Minibinder variants against Bacteroidota GldM

The target was a gliding motility-associated protein GldM N-terminal domain-containing protein from unclassified Bacteroidota, possibly a single domain of it.

Target sequence: MNKYFHLFSVLLFFVSAGCKNSNDTSEIKNKLFDISAYFSAEAKRLQSLNASLEKTLIKNNISEKLIQNNPNWQLELKPFMESGLNKPAIANSYKTDSVLIGNSLKVTYSAMDSSAPVKNVILYFSDSKPDSIIILKATNTIYYTLSEELRYYRNNYFINASTQPKAGKAIKFSLHCTIQE

Starting binder: MSIDDLSDEEYEDLISYVRALLKHLLYMFSFMQIDDEEKMINESTKFISEQTGFDEDVIRDIVEKLFKELMQ

Computed backbone of the complex, before any changes:
């Protein structure tokens, strides 16, 4: 076999590799920040530090505070862990937008399907770890409409929820937590 | 109201609604320093039954299952 056979083989191999890498590029675009793993690691870190928690509940314009010196961090951060988008069935249904604002990278995941319960995830990065995570959720069923906002930022987190039943009174609460490491 | 009359989709919507209500109640119980599981389930069942219009026995079965899920 002569050098023309080798040139043809090299050319075919290069084209095949290009096509496969194009598919891999699509898979890379669909990789989302692993929210569940991040908050699982956060819960372990805070537990190992014996971090305490100051909770402020706001309901009916009344503010109440509670201090927990040894919270169960897996349980406290569970609402954030449950909001992950890294399941194979749902990851490809989110659009990713990134914008650089000064030295901060803002990454936004937006649901492409109006029926998806997690509507938006907003992440701010100044390095490899996020400085801020915002999760917006909405659900509409025959019984109720839910609007929910989760925020995690610099040893603070917030859980805001509004549940409007089709019949009956709306139920609203706002929880602000300060982590004391 | 009877659970037997619900389609699968209607049943899933009910579970979703009970979960949302129970999450709210768990935050309130934590804040009021109520940690008695039986008391939390009983109060949740009563409140959620009133909110949904379903019988307490139906709601209790759902609440007990979801309580285990939310508190583990």
């Amino acid at each position: 076999m002569n050098k023309y056979f080798h040139l043809f083989s090299v050319l075919l191999f290069f084209v095949s590799a290009g096509c496969k890498n194009s598919n891999d590029t699509s898979e890379i675009k669909n990789k989302l920040f692993d929210i569940s793993a991040y908050f699982s690691a956060e819960a372990k870190r805070l537990q190992s530090l014996n971090a305490s928690l100051e909770k402020t509940l706001i309901k009916n314009n009344i503010s109440e505070k509670l201090i927990q010196n040894n919270p169960n961090w897996q349980l406290e951060l569970k609402p954030f862990m449950e909001s992950g988008l890294n399941k194979p069935a749902i990851a490809n249904s989110y659009k990713t937008d990134s914008v650089l604002i000064g030295n901060s990278l803002k990454v936004t995941y937006s649901a492409m399907d109006s029926s998806a319960p997690v509507k938006n995830v907003i992440l701010y990065f100044s390095d490899s770890k996020p400085d801020s995570i915002i999760i917006l959720k909405a659900t509409n069923t025959i019984y109720y409409t839910l609007s929910e906002e989760l925020r995690y930022y610099r040893n603070n987190y917030f859980i805001n929820a509004s549940t409007q039943p089709k019949a009956g009174k709306a139920i609203k609460f706002s929880l602000h937590c300060t982590i004391q490491e | 109201m009877s659970i037997d009359d619900l389609s699968d989709e209607e049943y899933e919507d009910l579970i979703s609604y009970v979960r949302a209500l129970l999450k709210h109640l768990l935050y309130m119980f934590s804040f009021m320093q109520i940690d008695d599981e039986e008391k939390m389930i009983n109060e949740s069942t009563k409140f959620i039954s009133e909110q949904t219009g379903f019988d307490e026995d139906v709601i209790r079965d759902i609440v007990e299952k979801l309580f285990k899920e939310l508190m583990q």

All structures and binding changes here were predicted by computation, and none was measured.

1. A20T edited the first helix of the starting binder, where A20 rested against target Y144. Provided A20T was present, the binder's hold on the target was predicted to tighten. T20 kept that contact, added a hydrogen bond to Y144 and reached target L146. Threonine's hydroxyl and methyl probably suited a site offering both polar and nonpolar partners. This variant became the reference, the design on which further edits were made.

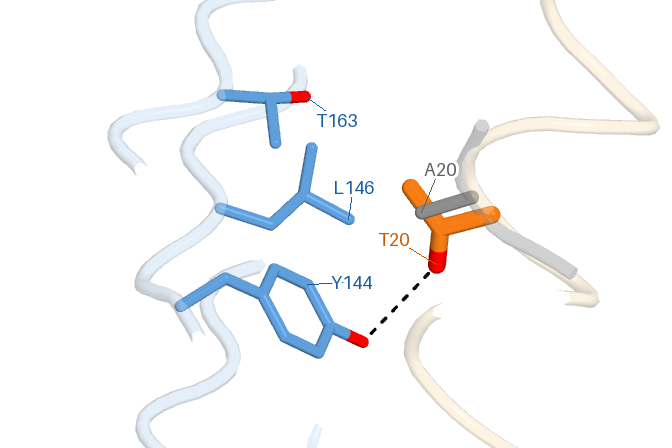
A20T with target Y144, L146 and T163; in close-ups the old side chain is gray, the new one orange and target residues blue. Only one of the repeated predictions is pictured each time, with dashes for its possible hydrogen bonds; the text follows the consensus of the predictions, so the two can differ.

2. L70R changed a leucine in the binder's third helix that grazed target L75 and K78. The edit was expected to lower affinity sharply. R70 only brushed K78, binder E69 lost its backbone hydrogen bond to K78, and binder M28 left target F173. A positive charge near a lysine may have unsettled this end of the binder. The edit was dropped.

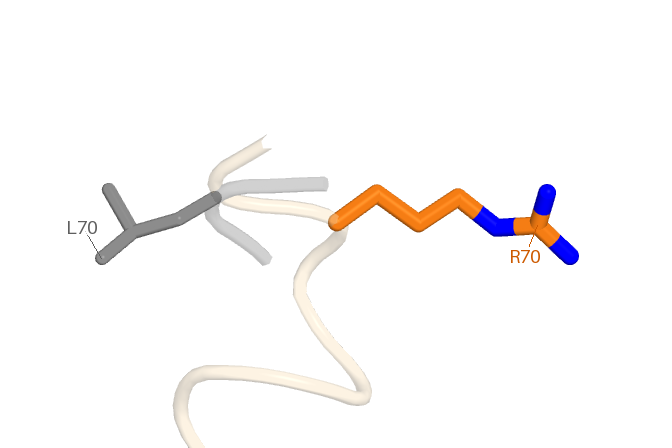
L70R, with the old binder laid onto the new pose and no target residue close enough to draw.

3. D13A replaced a first-helix aspartate that lay against target T141, I142 and Y143 and hydrogen-bonded to the I142 backbone. All told, the variant bound more weakly in the model. A13 still met I142 and Y143 but lost T141 and the hydrogen bond, which a methyl side chain cannot make. That bond probably helped anchor the helix to the target loop. D13 stayed.

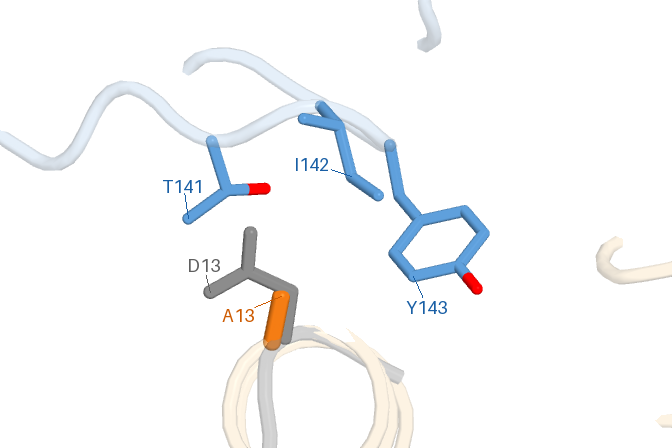
D13A with target T141, I142 and Y143.

4. Y17R replaced a first-helix tyrosine nestled against target Y143 and Y144. With Y17R present, the predicted hold loosened greatly. The binder could not be placed reliably, so no new contacts could be read. A flexible, charged chain was probably a poor substitute for a ring among aromatic neighbours. The reference was unchanged.

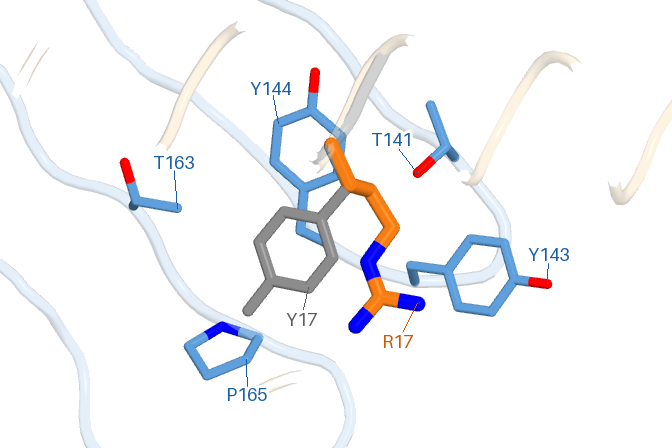
Y17R laid onto the earlier pose, with target T141, Y143, Y144, T163 and P165.

5. Y27R, further along the same helix, replaced a tyrosine touching target P79, I159, F173 and L175. The edit was expected to raise affinity. R27 kept only F173 of those partners but formed a salt bridge with target E148. Elsewhere, binder T20 gained target T163 and binder H24 gained target I171. The charge pair, perhaps with better seating of the helix, seemed to outweigh the lost nonpolar contacts. The reference now carried A20T/Y27R.

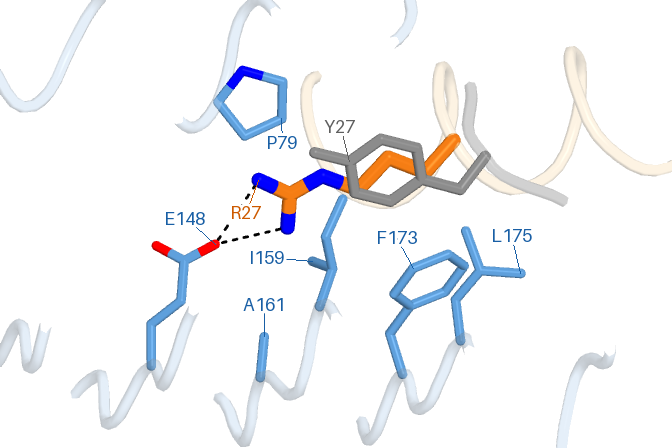
Y27R with target P79, E148, I159, A161, F173 and L175.

6. F31L shrank a residue late in the first helix that covered target K55, L57, E64, L66 and L175. Overall, the variant was predicted to bind more weakly. The binder adopted a different pose, with L31 against target P79, E148, I159 and F173. The broad phenylalanine ring had probably helped hold the helix on its original patch. F31 was retained.

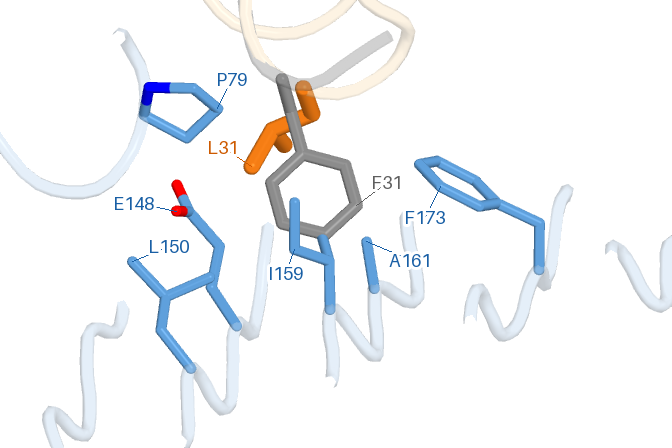
F31L, with the old binder laid onto the new pose, near target P79, E148, L150, I159, A161 and F173.

7. M28E put a charge in place of a first-helix methionine that contacted target L57 and F173. With M28E in place, the binder's grip was predicted to stay about the same. E28 kept F173 and lost L57, suggesting that the L57 contact was dispensable or that its loss was offset. The edit was not carried forward.

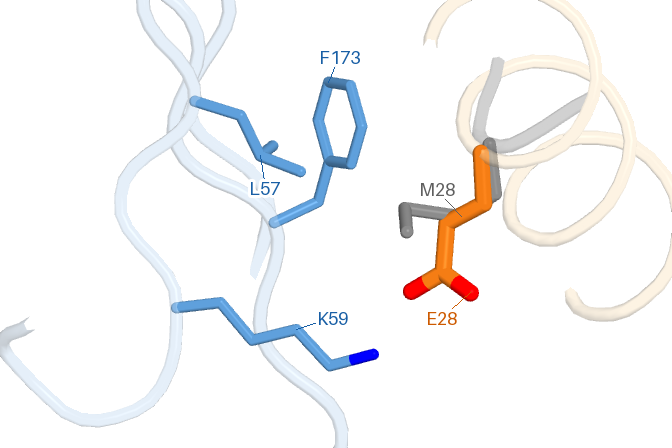
M28E with target L57, K59 and F173.

8. L6E altered a leucine in the binder's N-terminal loop that lightly touched target Y143. It was expected to reduce affinity substantially. E6 found no stable partner, and other contacts rearranged. Binder H24 exchanged target F173 for a hydrogen bond to target T163, which binder T20 lost, while binder Q51 and F54 settled against target I171 and Y143, respectively. The leucine may have mattered mainly for the binder's local shape. L6 stayed.

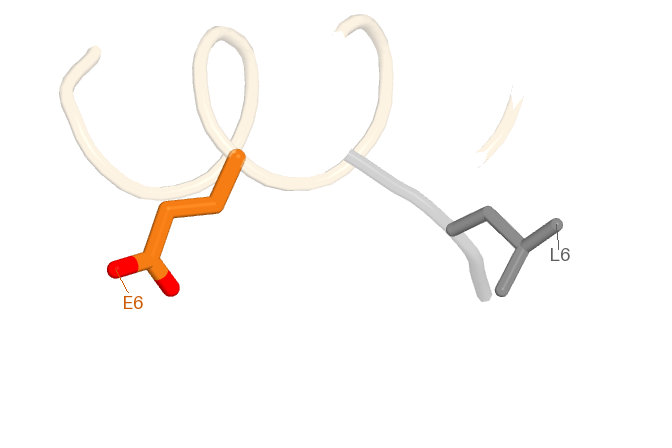
L6E, with the old binder laid onto the new pose and no target residue close enough to draw.

9. D13L put a nonpolar side chain of similar size where the aspartate met target T141, I142 and Y143 and bonded to the I142 backbone. Altogether, the variant's computed binding was far weaker. No dependable pose emerged. Like alanine, leucine lacks a side-chain hydrogen-bonding group, so the site appeared to need polarity more than bulk. The edit was discarded.

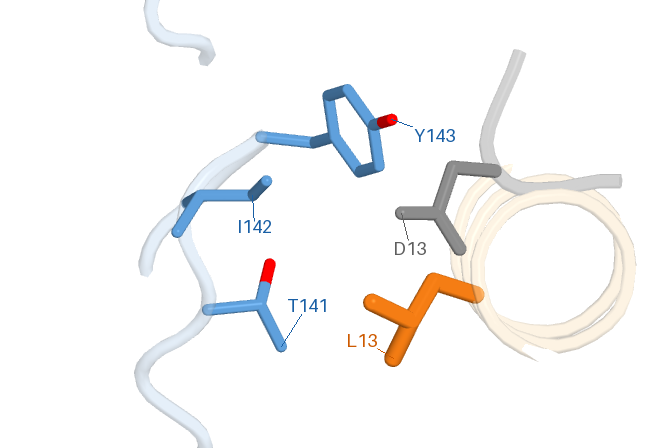
D13L with target T141, I142 and Y143.

10. Y17V placed a small, branched residue where the tyrosine had met target Y143 and Y144. Given Y17V, the hold was predicted to loosen markedly. The binder's position became uncertain. Valine probably could not span the two target rings, and it is also a poor helix former. Y17 was retained.

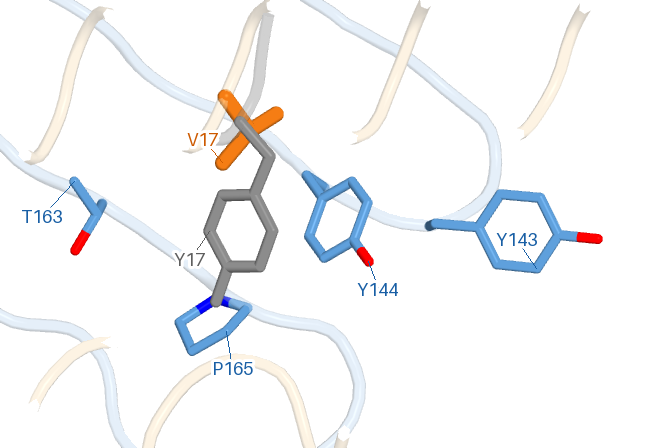
Y17V with target Y143, Y144, T163 and P165.

11. Q33E charged a glutamine in the loop after the binder's first helix, which leaned on target L66. The edit was expected to lower affinity greatly. E33 still touched L66, so the contacts did not explain the result. An acid beside a hydrophobic side chain may have been costly to shield from water. The reference kept Q33.

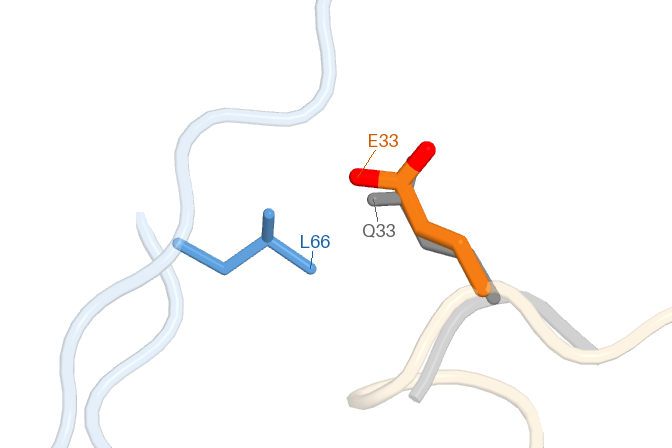
Q33E with target L66.

12. M28L swapped the methionine lying on target L57 and F173 for another nonpolar residue. On balance, the variant was predicted to bind much more weakly. L28 kept both partners, although binder T20 lost target T163. Since glutamate had been tolerated, an unbranched shape may have mattered more than hydrophobicity, but the contacts alone did not account for so large a change. M28 stayed.

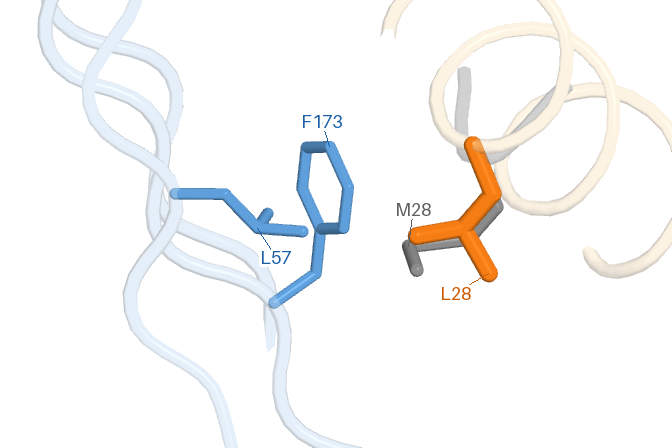
M28L with target L57 and F173.

13. F54D replaced a phenylalanine in the loop after the binder's second helix, at the fringe of target Y143. With F54D present, the modelled hold slackened severely. The complex had no trustworthy arrangement. So light a contact hardly explained this, and the ring may instead have supported the binder's own fold. The edit was set aside.

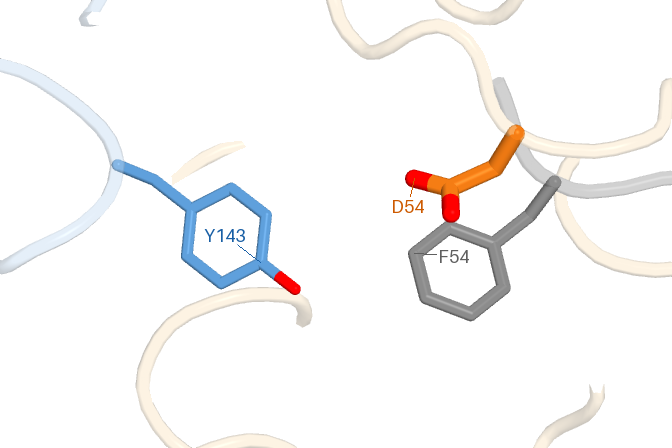
F54D with target Y143.

14. L6F enlarged the N-terminal leucine that skimmed target Y143. The edit was expected to cut affinity sharply. The binder could not be docked with any certainty. Both an acid and a larger hydrophobe had now fared badly here, which suggested a snug fit for leucine, perhaps within the binder itself. The reference was unchanged.

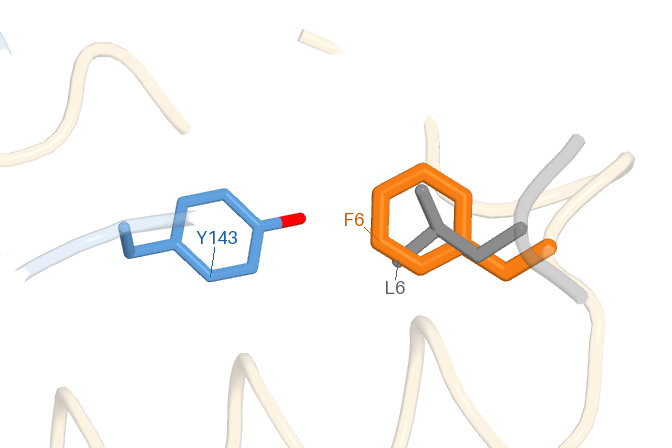
L6F laid onto the earlier pose, with target Y143.

15. R27Q neutralized the arginine that paired with target E148 and lay against target F173. All told, predicted binding was far weaker. The pose shifted, leaving Q27 in only glancing contact with target L75, E76, P79, I159 and L175. Binder D13 and S16 lost their hydrogen bonds involving the backbone at target I142 and Y144, and binder T20 lost target T163. Glutamine offered neither arginine's charge nor tyrosine's broad surface, which probably let the helix slip. R27 was kept.

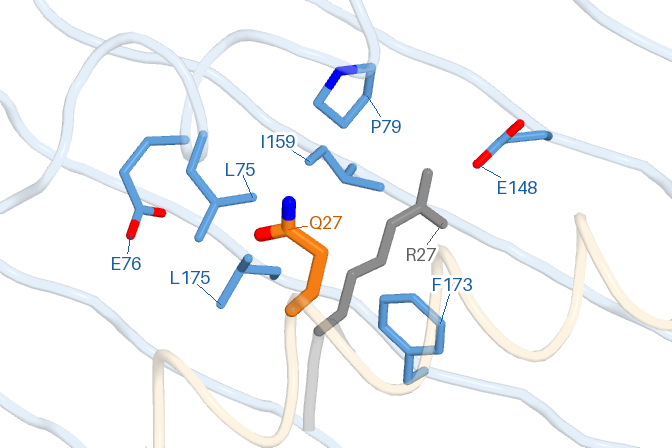
R27Q with target L75, E76, P79, E148, I159, F173 and L175.

16. F47W enlarged an aromatic residue in the binder's second helix that sat against target I171. Provided F47W was present, the hold was predicted to tighten. W47 kept the same partner, and binder S16 regained close contact with target Y144. The wider indole ring may have covered the isoleucine more fully or adjusted the seating of the first helix. The reference became A20T/Y27R/F47W.

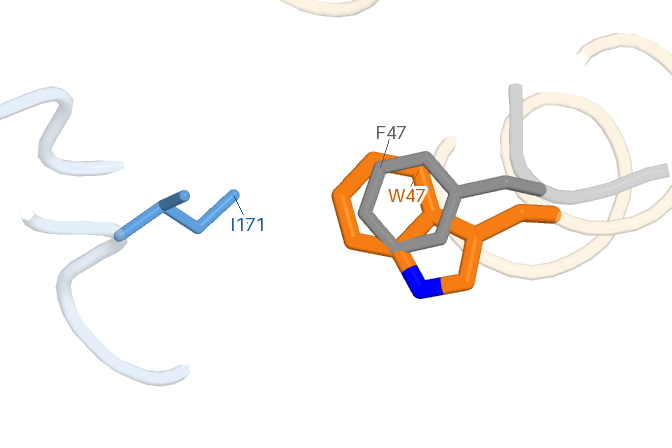
F47W with target I171.

17. S30D added an acid late in the first helix, where the serine had made marginal contact with target K55 and E76. It was expected to lower affinity considerably. D30 formed a salt bridge with K55 but also came close to the like charge of E76, and binder S16 lost its close fit against target Y144. Repulsion probably outweighed the new charge pair. The edit was dropped.

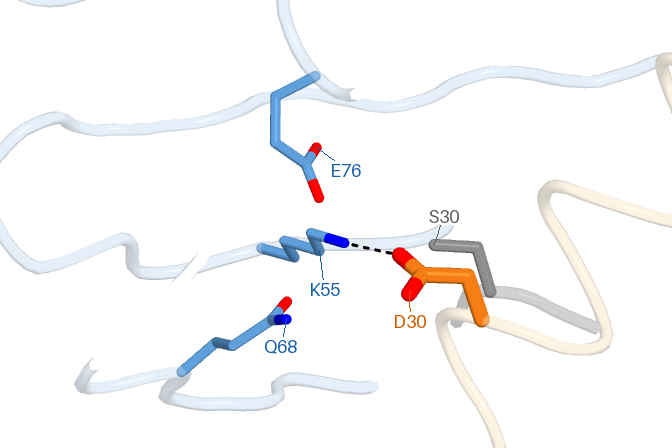
S30D with target K55, Q68 and E76.

18. Y17Q put a neutral polar side chain in place of the tyrosine against target Y143 and Y144. Overall, the variant bound far more weakly in the model. It yielded no reliable pose. Charged, small nonpolar and neutral polar replacements had all fared poorly, pointing to the aromatic ring as the likely requirement. Y17 stayed.

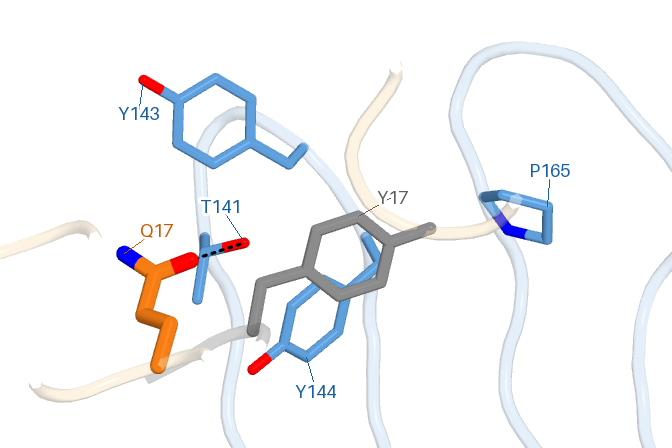
Y17Q with target T141, Y143, Y144 and P165.

The best design was A20T/Y27R/F47W. It was predicted to bind far more strongly than the starting binder, and its interface was modelled with confidence.

Final binder: MSIDDLSDEEYEDLISYVRTLLKHLLRMFSFMQIDDEEKMINESTKWISEQTGFDEDVIRDIVEKLFKELMQ

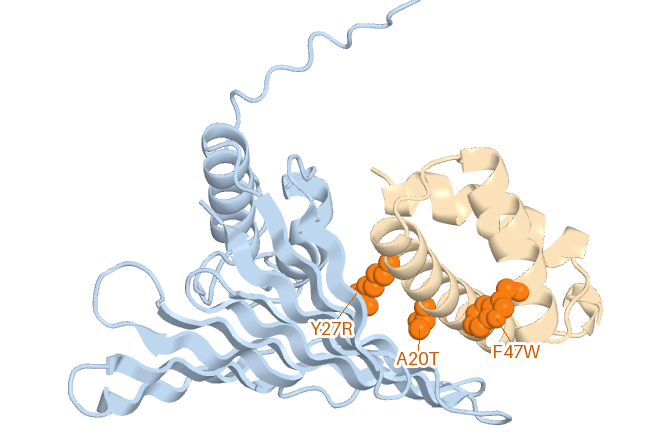
The final complex, with the target pale blue, the binder pale orange and the side chains that differ from the start as orange spheres.

The predictions favored a binder whose first helix was anchored at several points along the target. At the target's T141 to Y144 stretch, they favored aspartate at binder position 13 to bond to the backbone, an aromatic ring at 17, and threonine at 20 to hydrogen-bond to Y144 while touching L146. Further along, they favored arginine at 27 to pair with target E148, unbranched methionine or glutamate at 28 against target F173, and phenylalanine at 31 over target L57 and L66. From the second helix, tryptophan at 47 was preferred against target I171.

The predictions disfavored nonpolar residues at binder position 13, loss of the ring at 17 or 31, glutamine at 27 and leucine at 28. Added charge fared poorly at 30, between target K55 and E76, at 33, beside target L66, and at 70, near target K78. They also favored leaving binder L6, F54 and L70 alone, although these made only light contact with the target when they were edited.